# Designing a minibinder for an Asgard group TIGR04076 family protein

Target sequence: MFEAWKVRVTVIKIFSPEDVFGHELHLPSGQKISKCSLFNEGDEFIIDSVMQQPEGFCGWAWRDLYKDIAVLFFGGNFAMGPGIQYTSCTDGKKPVCFKLERLEERATSGY

Starting binder: FNESLTFDDMYDITVRFFEREGMLVQRDYMKGFIDDLAKEATLTPRQLYPVIVQAAKQVLGGDERAFRRFVRLFQ

The predicted pose of the binder on its target:
Amino acid sequence: MFEAWKVRVTVIKIFSPEDVFGHELHLPSGQKISKCSLFNEGDEFIIDSVMQQPEGFCGWAWRDLYKDIAVLFFGGNFAMGPGIQYTSCTDGKKPVCFKLERLEERATSGY
Amino acid sequence: FNESLTFDDMYDITVRFFEREGMLVQRDYMKGFIDDLAKEATLTPRQLYPVIVQAAKQVLGGDERAFRRFVRLFQ
């Protein structure tokens, strides 16, 4: 049994295309591209067992964050210091930024 | 698992496994995954092993026999 800890994922900032480009972006159809609607700033997700994608979590963002979450979950660290990492999804026109924190609480099931 | 395995050992085991199995898309994913760990994270070999194994389990997509063959290479 390997040691593992719960990880908290916090949505810290959601950028619109207006924030990124200084103007609106539209699809070729004319439809305006809006900021991410799957997350709200302040949303929290607890990663506990087997590192399953949480309900309500964007599948693309989960894939983007997976490596960082796994490192923290199994006790590794990044340059920001013990148990902390910052990252974002890869949607360059409406990015969502996340804070990742390893908690003191052990994961309820290991891998 | 064999705790004497280094980071480079675990990298080689992983890449060679997916090459031998003909799973070249998965090999390239795992290669990039581990390269990123080397650049961005600080992990002991004991911490690295479960990260690699969990990622490999996901890319093997429920192929339990292939997963068991993979894990055995680290013993």

All structures here are computed, and every gain, loss or tie is an estimate from calculation rather than a measurement.

## Mutant 1

How does the starting binder respond to L43P and Y49I?

Prediction: The mutant ranks far worse and cannot be reliably placed on the target. Binder Leu43, in a loop, originally touches target Val71 and Gly76, while Tyr49, in helix 3, meets target Phe2. Proline may distort the loop, or isoleucine may miss the aromatic contact.

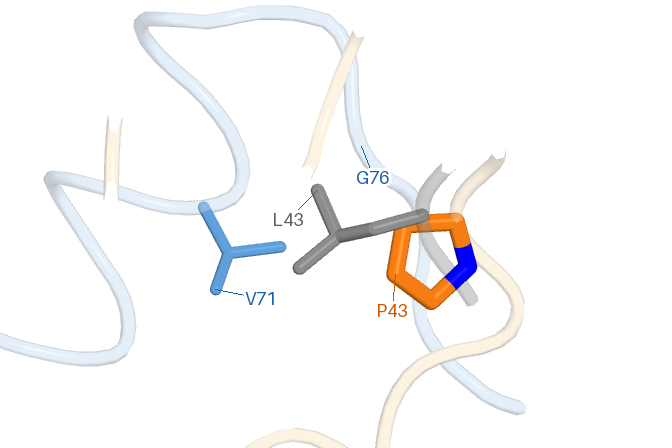
L43P near target Val71 and Gly76, with the old side chain gray, the new one orange and target residues blue. In every panel, a dashed line is a polar contact in that particular model; the discussion ignores those that don't recur across predictions.

## Mutant 2

What follows from D36E, L37F and V53I?

Prediction: The calculation strongly disfavors them, and no trustworthy complex emerges. In the starting binder, Asp36 and Leu37 of helix 2 lie against target Lys67, and Val53 of helix 3 against target Tyr111. Every swap adds bulk, so crowding is plausible.

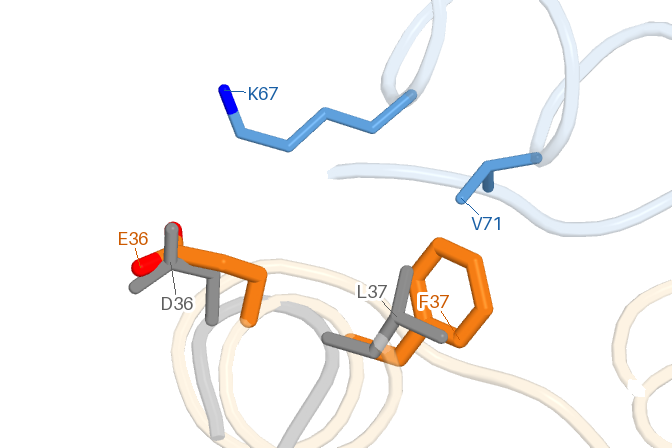
L37F and D36E with target Lys67 and Val71.

## Mutant 3

How do the loop swaps A41S and L43I fare?

Prediction: This mutant ranks lower, with an uncertain binding position. Binder Ala41 ordinarily rests on target Val71 and Phe78, and Leu43 shares that valine. Serine brings a hydroxyl to a greasy patch, while isoleucine branches closer to the backbone; either could unsettle the loop.

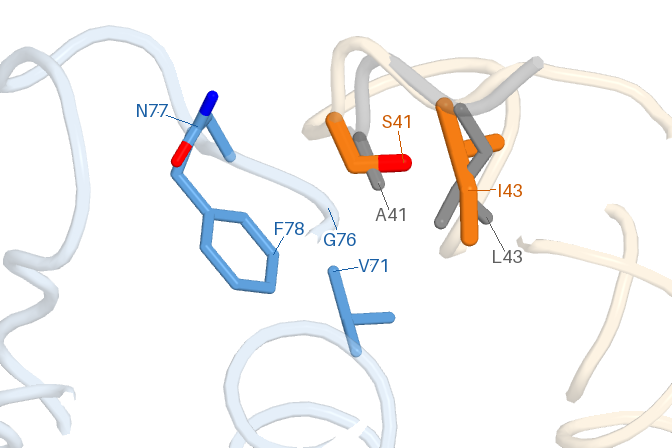
A41S and L43I with target Val71, Gly76, Asn77 and Phe78.

## Mutant 4

What happens with R46Q, Q47L and Q58H in helix 3?

Prediction: Affinity is expected to fall sharply, and the binder finds no dependable placement. Before the swaps, binder Arg46 touches target Phe2, Gln58 touches target Tyr66, and Gln47 hydrogen-bonds to the backbone of target Gly75. Leucine cannot make that bond, which makes Q47L a suspect.

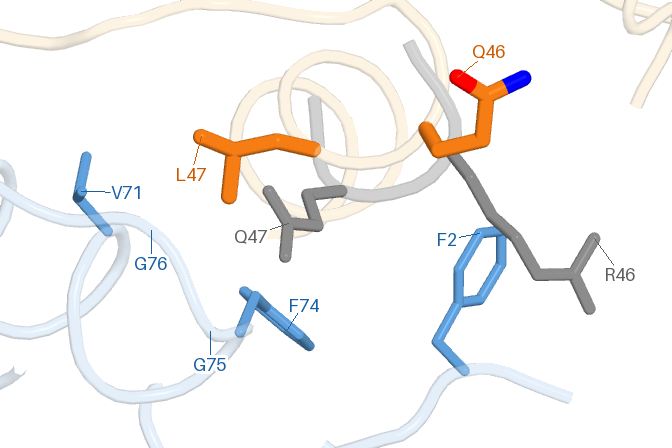
Q47L and R46Q with target Phe2, Phe74 and Gly75.

## Mutant 5

Where does the combination R46E, P50N and Q58L rank?

Prediction: It ranks better and becomes the running best, carrying all three swaps forward. Binder Leu58 keeps the contact with target Tyr66, offering the ring a more hydrophobic partner. Asn50 retains only target Phe74 of proline's contacts with Phe2, Phe74 and Tyr111. Binder positions 46 and 1 let go of target Phe2, and Leu43 loosens from target Val71 and Gly76.

Lost contacts hardly explain a gain. Leucine's fit may help, as may removing a proline from helix 3, but neither is tested alone.

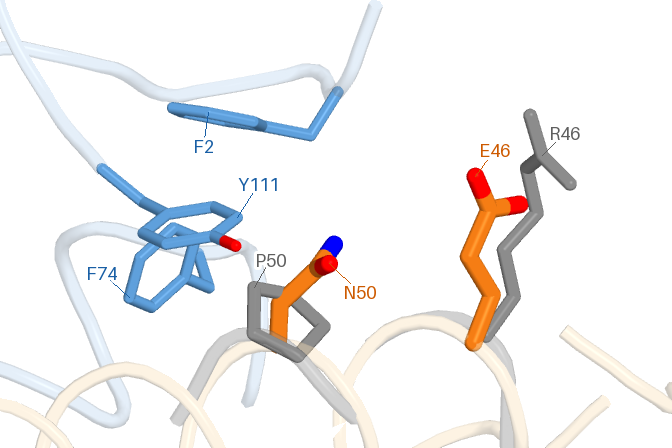
P50N and R46E with target Phe2, Phe74 and Tyr111.

## Mutant 6

What is the effect of T42K and V71P on the binder?

Prediction: They are predicted to weaken binding greatly, leaving the complex poorly defined. Binder Thr42 hydrogen-bonds to target Asn77 backbone to backbone, which lysine could in principle also do. The binder's own Val71 has no lasting target contact, but proline there may disrupt helix 4.

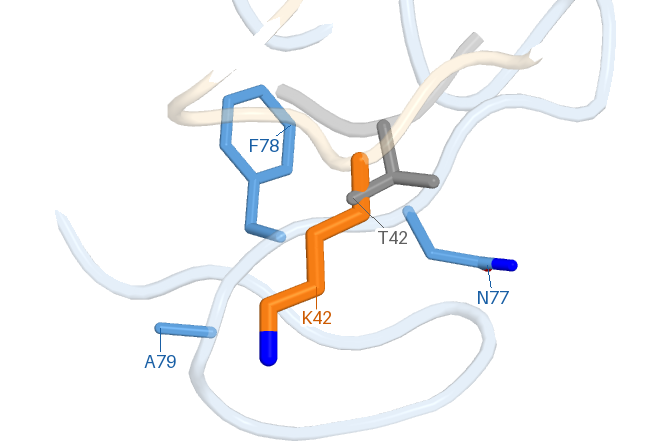
T42K with target Asn77, Phe78 and Ala79.

## Mutant 7

How does helix 3 respond to V53A and Q54S?

Prediction: The mutant ranks far higher, and both swaps enter the running best. Binder Ala53 still touches target Tyr111. In the previous design, Gln54 meets target Val50, Met51, Phe74 and Tyr111; Ser54 keeps the two rings and gains a hydrogen bond to target Tyr66.

Binder Phe33 now also reaches target Tyr66, and binder Val51 reaches target Val71. The smaller side chains may let the helix settle more snugly.

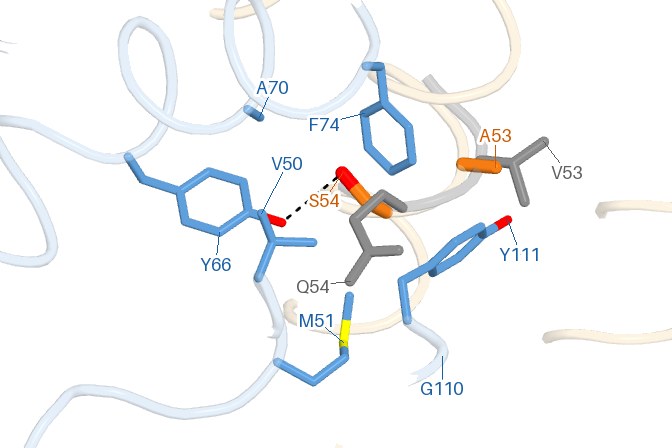
Q54S and V53A with target Val50, Met51, Tyr66, Phe74 and Tyr111.

## Mutant 8

What do F33L, A41S and A53V do?

Prediction: The mutant ranks far below the running best. In helix 2, binder Leu33 keeps target Lys67 but loses target Tyr66, and Leu37 slips off Lys67. Ser41 still meets target Val71 and Phe78, and Val53 still meets target Tyr111. The missing ring may matter, as may serine's polarity or the restored bulk at 53.

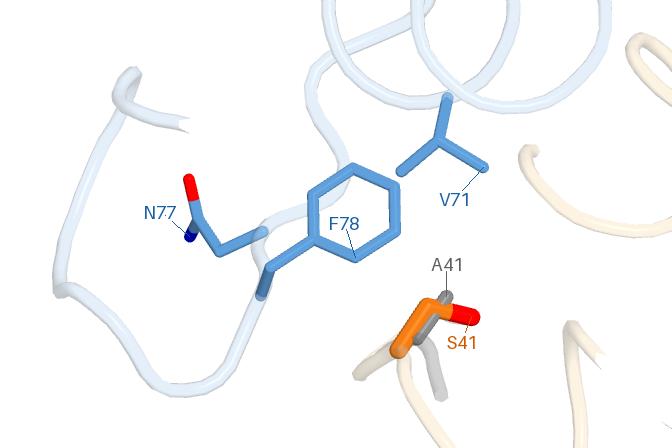
A41S with target Val71, Asn77 and Phe78.

## Mutant 9

How does the calculation judge F33G with A55V?

Prediction: The pair is heavily disfavored, with no credible bound arrangement. Glycine removes the binder ring that lies against target Tyr66 and Lys67, and it tends to destabilize helices. Binder Ala55, in helix 3, only grazes target Tyr66, and valine may fit poorly there.

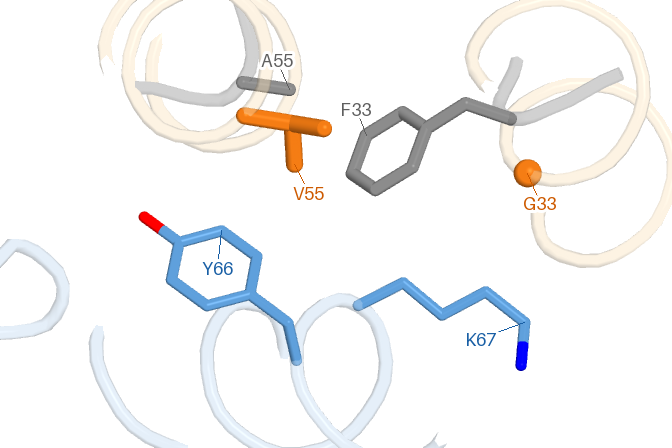
F33G and A55V with target Tyr66 and Lys67.

## Mutant 10

What comes of F7H, R65E and R68E?

Prediction: The ranking is essentially unchanged, and the swaps are not kept. Binder position 7 lies in helix 1, and 65 and 68 in helix 4. None holds a persistent target contact before or after, which may be why even two charge reversals are tolerated.

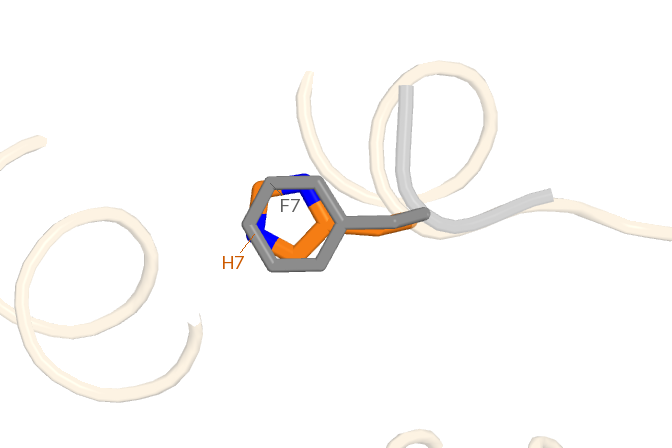
F7H, with no target residue near enough to draw.

## Mutant 11

How does helix 3 fare with S54N and L58F?

Prediction: These swaps are expected to reduce affinity substantially. Binder Asn54 preserves serine's hydrogen bond to target Tyr66 and its contacts with Phe74 and Tyr111. Phe58, like leucine, touches target Met51 and Tyr66. Binder Ala55 gains a backbone hydrogen bond to that tyrosine, while Val51 loses target Val71.

The contacts explain little of so large a drop, though the larger residues may shift the helix.

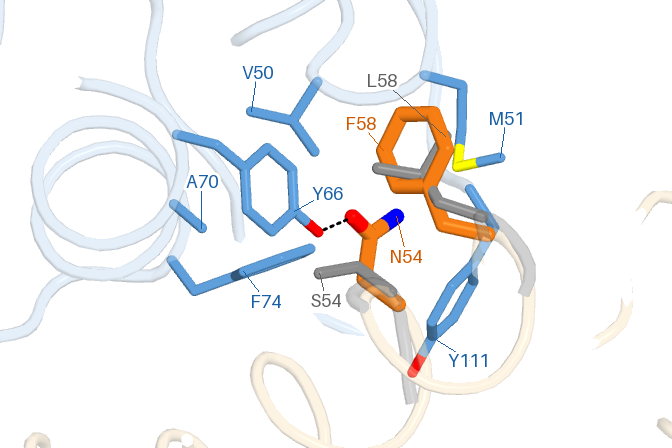
S54N and L58F with target Met51, Tyr66, Phe74 and Tyr111.

## Mutant 12

Where do E40R, K57Y and L58F leave the design?

Prediction: It ranks much worse. Binder Glu40, in helix 2, forms a salt bridge with target Lys67 while sitting near the like-charged Asp68. Arginine reverses this, pairing with Asp68 and facing Lys67; both residues touch target Phe78. Binder Tyr57 keeps target Met51 but loses Tyr111, and Phe33 loses target Tyr66.

There are gains too: binder Phe58 adds target Val50, Asp36 bridges to target Lys67, and Ser54 makes a backbone hydrogen bond with target Tyr111. New contacts evidently need not mean a better fit.

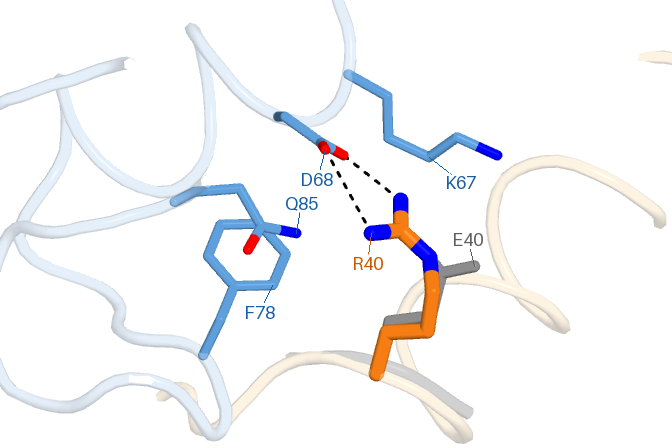
E40R with target Lys67, Asp68 and Phe78.

## Mutant 13

What results from F33Y, L37V and N50R?

Prediction: Binding is predicted to weaken markedly. Binder Tyr33 keeps phenylalanine's partners, while Val37 adds target Val71, Arg50 adds target Phe2, and Leu43 regains target Gly76. However, binder Ser54 loses its hydrogen bond to target Tyr66, which may outweigh those additions.

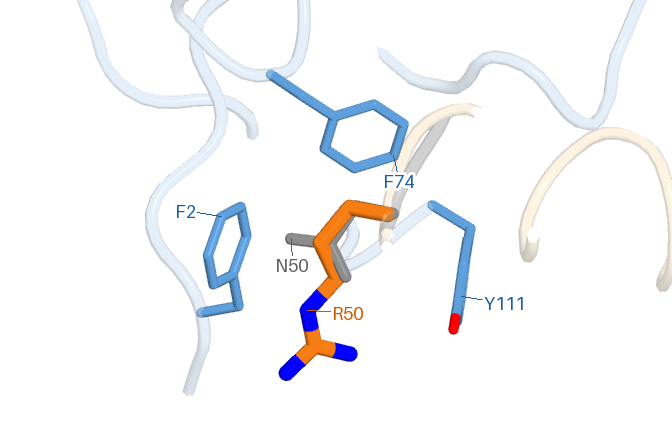
N50R with target Phe2, Phe74 and Tyr111.

## Mutant 14

How does L37F perform alongside K57E?

Prediction: The calculation strongly disfavors this mutant. Binder Phe37 touches target Val71 as well as Lys67, but the salt bridge from binder Glu40 to Lys67 disappears, perhaps displaced by the ring. In helix 3, Glu57 keeps target Met51 and loses Tyr111, possibly because it lacks lysine's long hydrocarbon stem.

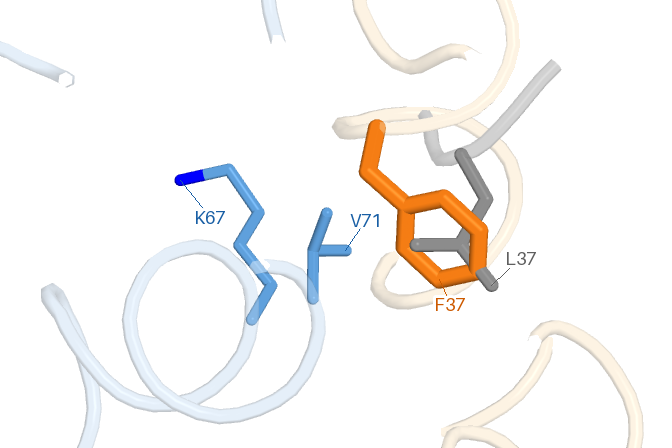
L37F with target Lys67 and Val71.

## Mutant 15

What is the outcome of E40D, L43K and F67L?

Prediction: The mutant ranks far lower, and its placement is unreliable. Aspartate at binder position 40 may be too short to reach target Lys67. Lysine puts a charge where binder Leu43 touches the nonpolar target Val71. Binder Phe67, in helix 4, only brushes target Tyr111, so any effect of that swap could act through the fold.

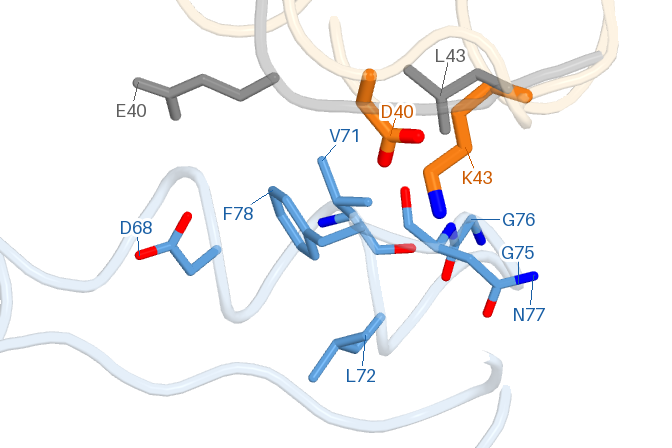
E40D and L43K, with the mutant laid onto the earlier design's pose, near target Asp68, Val71 and Phe78.

## Mutant 16

What do A41V and Q47E mean for binding?

Prediction: They are expected to reduce affinity greatly, and no convincing complex forms. Valine may overfill the space binder Ala41 occupies against target Val71 and Phe78. Glutamate lacks the amide donor with which binder Gln47 probably bonds to the backbone of target Gly75, a shortcoming shared by leucine in mutant 4.

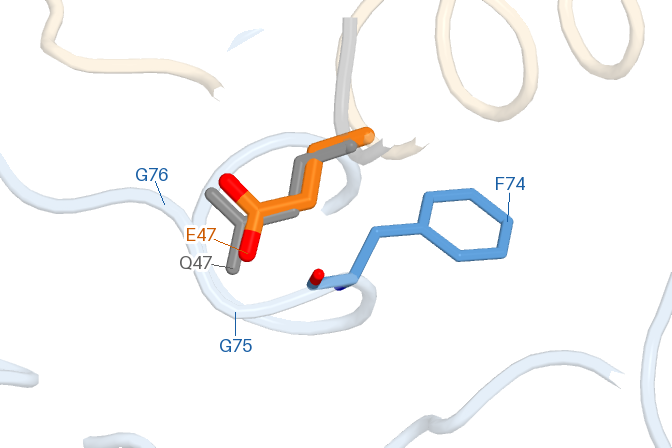
Q47E with target Phe74, Gly75 and Gly76.

## Mutant 17

How does the binder fare with V25E and V71K?

Prediction: The calculation favors the pair, and both join the running best. Neither binder position, 25 in helix 2 or 71 in helix 4, has a stable target contact before or after, so contacts do not explain the gain. Glutamate and lysine suit helices better than valine does and may steady the fold.

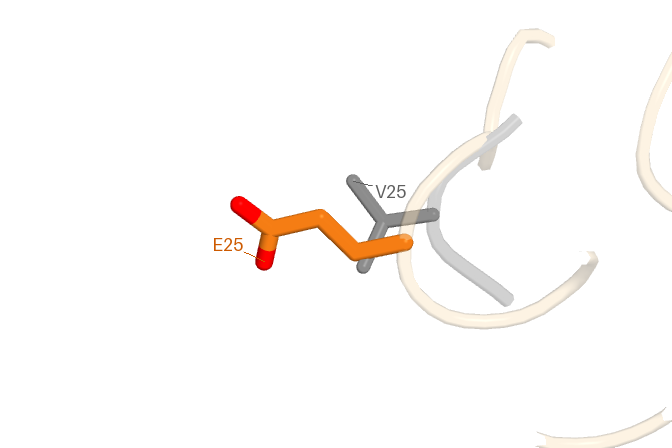
V25E, with no target residue within drawing range.

## Mutant 18

What happens with Y29Q, F33Y and L58A?

Prediction: This mutant ranks far worse. Binder position 29, in helix 2, trades a glancing contact with target Tyr66 for one with Arg63. Tyr33 no longer holds target Tyr66 or Lys67, and Ala58 merely skims target Met51, where leucine engages both Met51 and Tyr66. Binder Glu40 also loses its salt bridge. Together, these losses suggest a loosened grip around target Tyr66 and Lys67.

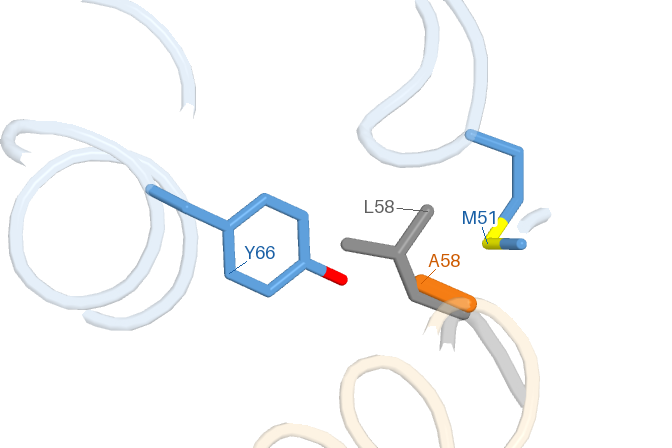
L58A with target Met51 and Tyr66.

## What this target wants from a binder

The overall best is mutant 17, which carries V25E, R46E, P50N, V53A, Q54S, Q58L and V71K. It ranks far better than the start, and its interface is predicted with confidence.

Final binder: FNESLTFDDMYDITVRFFEREGMLEQRDYMKGFIDDLAKEATLTPEQLYNVIASAAKLVLGGDERAFRRFKRLFQ

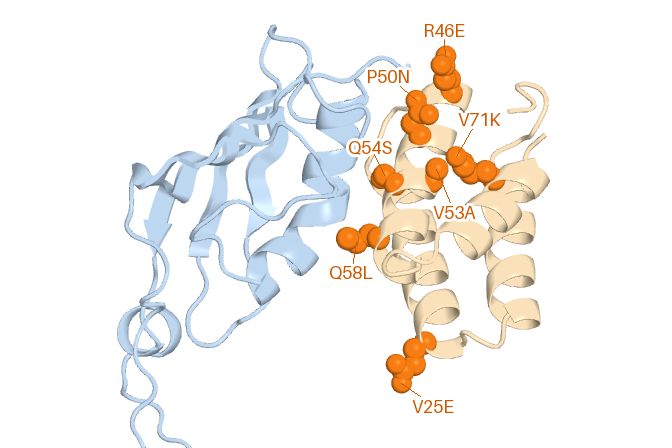
The final complex, with the target pale blue, the binder pale orange and side chains that differ from the start as orange spheres.

Swaps always come in groups here, so individual preferences are inferences. In binder helix 2, the predictions favor Phe33 against target Tyr66 and Lys67, with Asp36 and Leu37 beside that lysine and Glu40 forming a salt bridge to it. In the loop, they favor a small, nonpolar Ala41 against target Val71 and Phe78, while Thr42 pairs its backbone with target Asn77.

In binder helix 3, they favor the amide of Gln47 at target Gly75, Asn50 by target Phe2 and Phe74, and hydrophobic Val51 on target Ala70, Val71 and Phe74. Small residues suit 53 and 54, with Ser54 hydrogen-bonding to target Tyr66. The long Lys57 spans target Met51 and Tyr111, and the medium-sized, nonpolar Leu58 meets target Met51 and Tyr66.

The predictions disfavor mutants that replace binder Phe33 or Gln47, shorten or reverse the charge at 40, or add bulk at 37, 41, 53 or 54. The same holds for those with a ring or alanine at 58, or proline at 43 or 71. Away from the interface, they favor charged, helix-friendly residues at binder positions 25 and 71 together.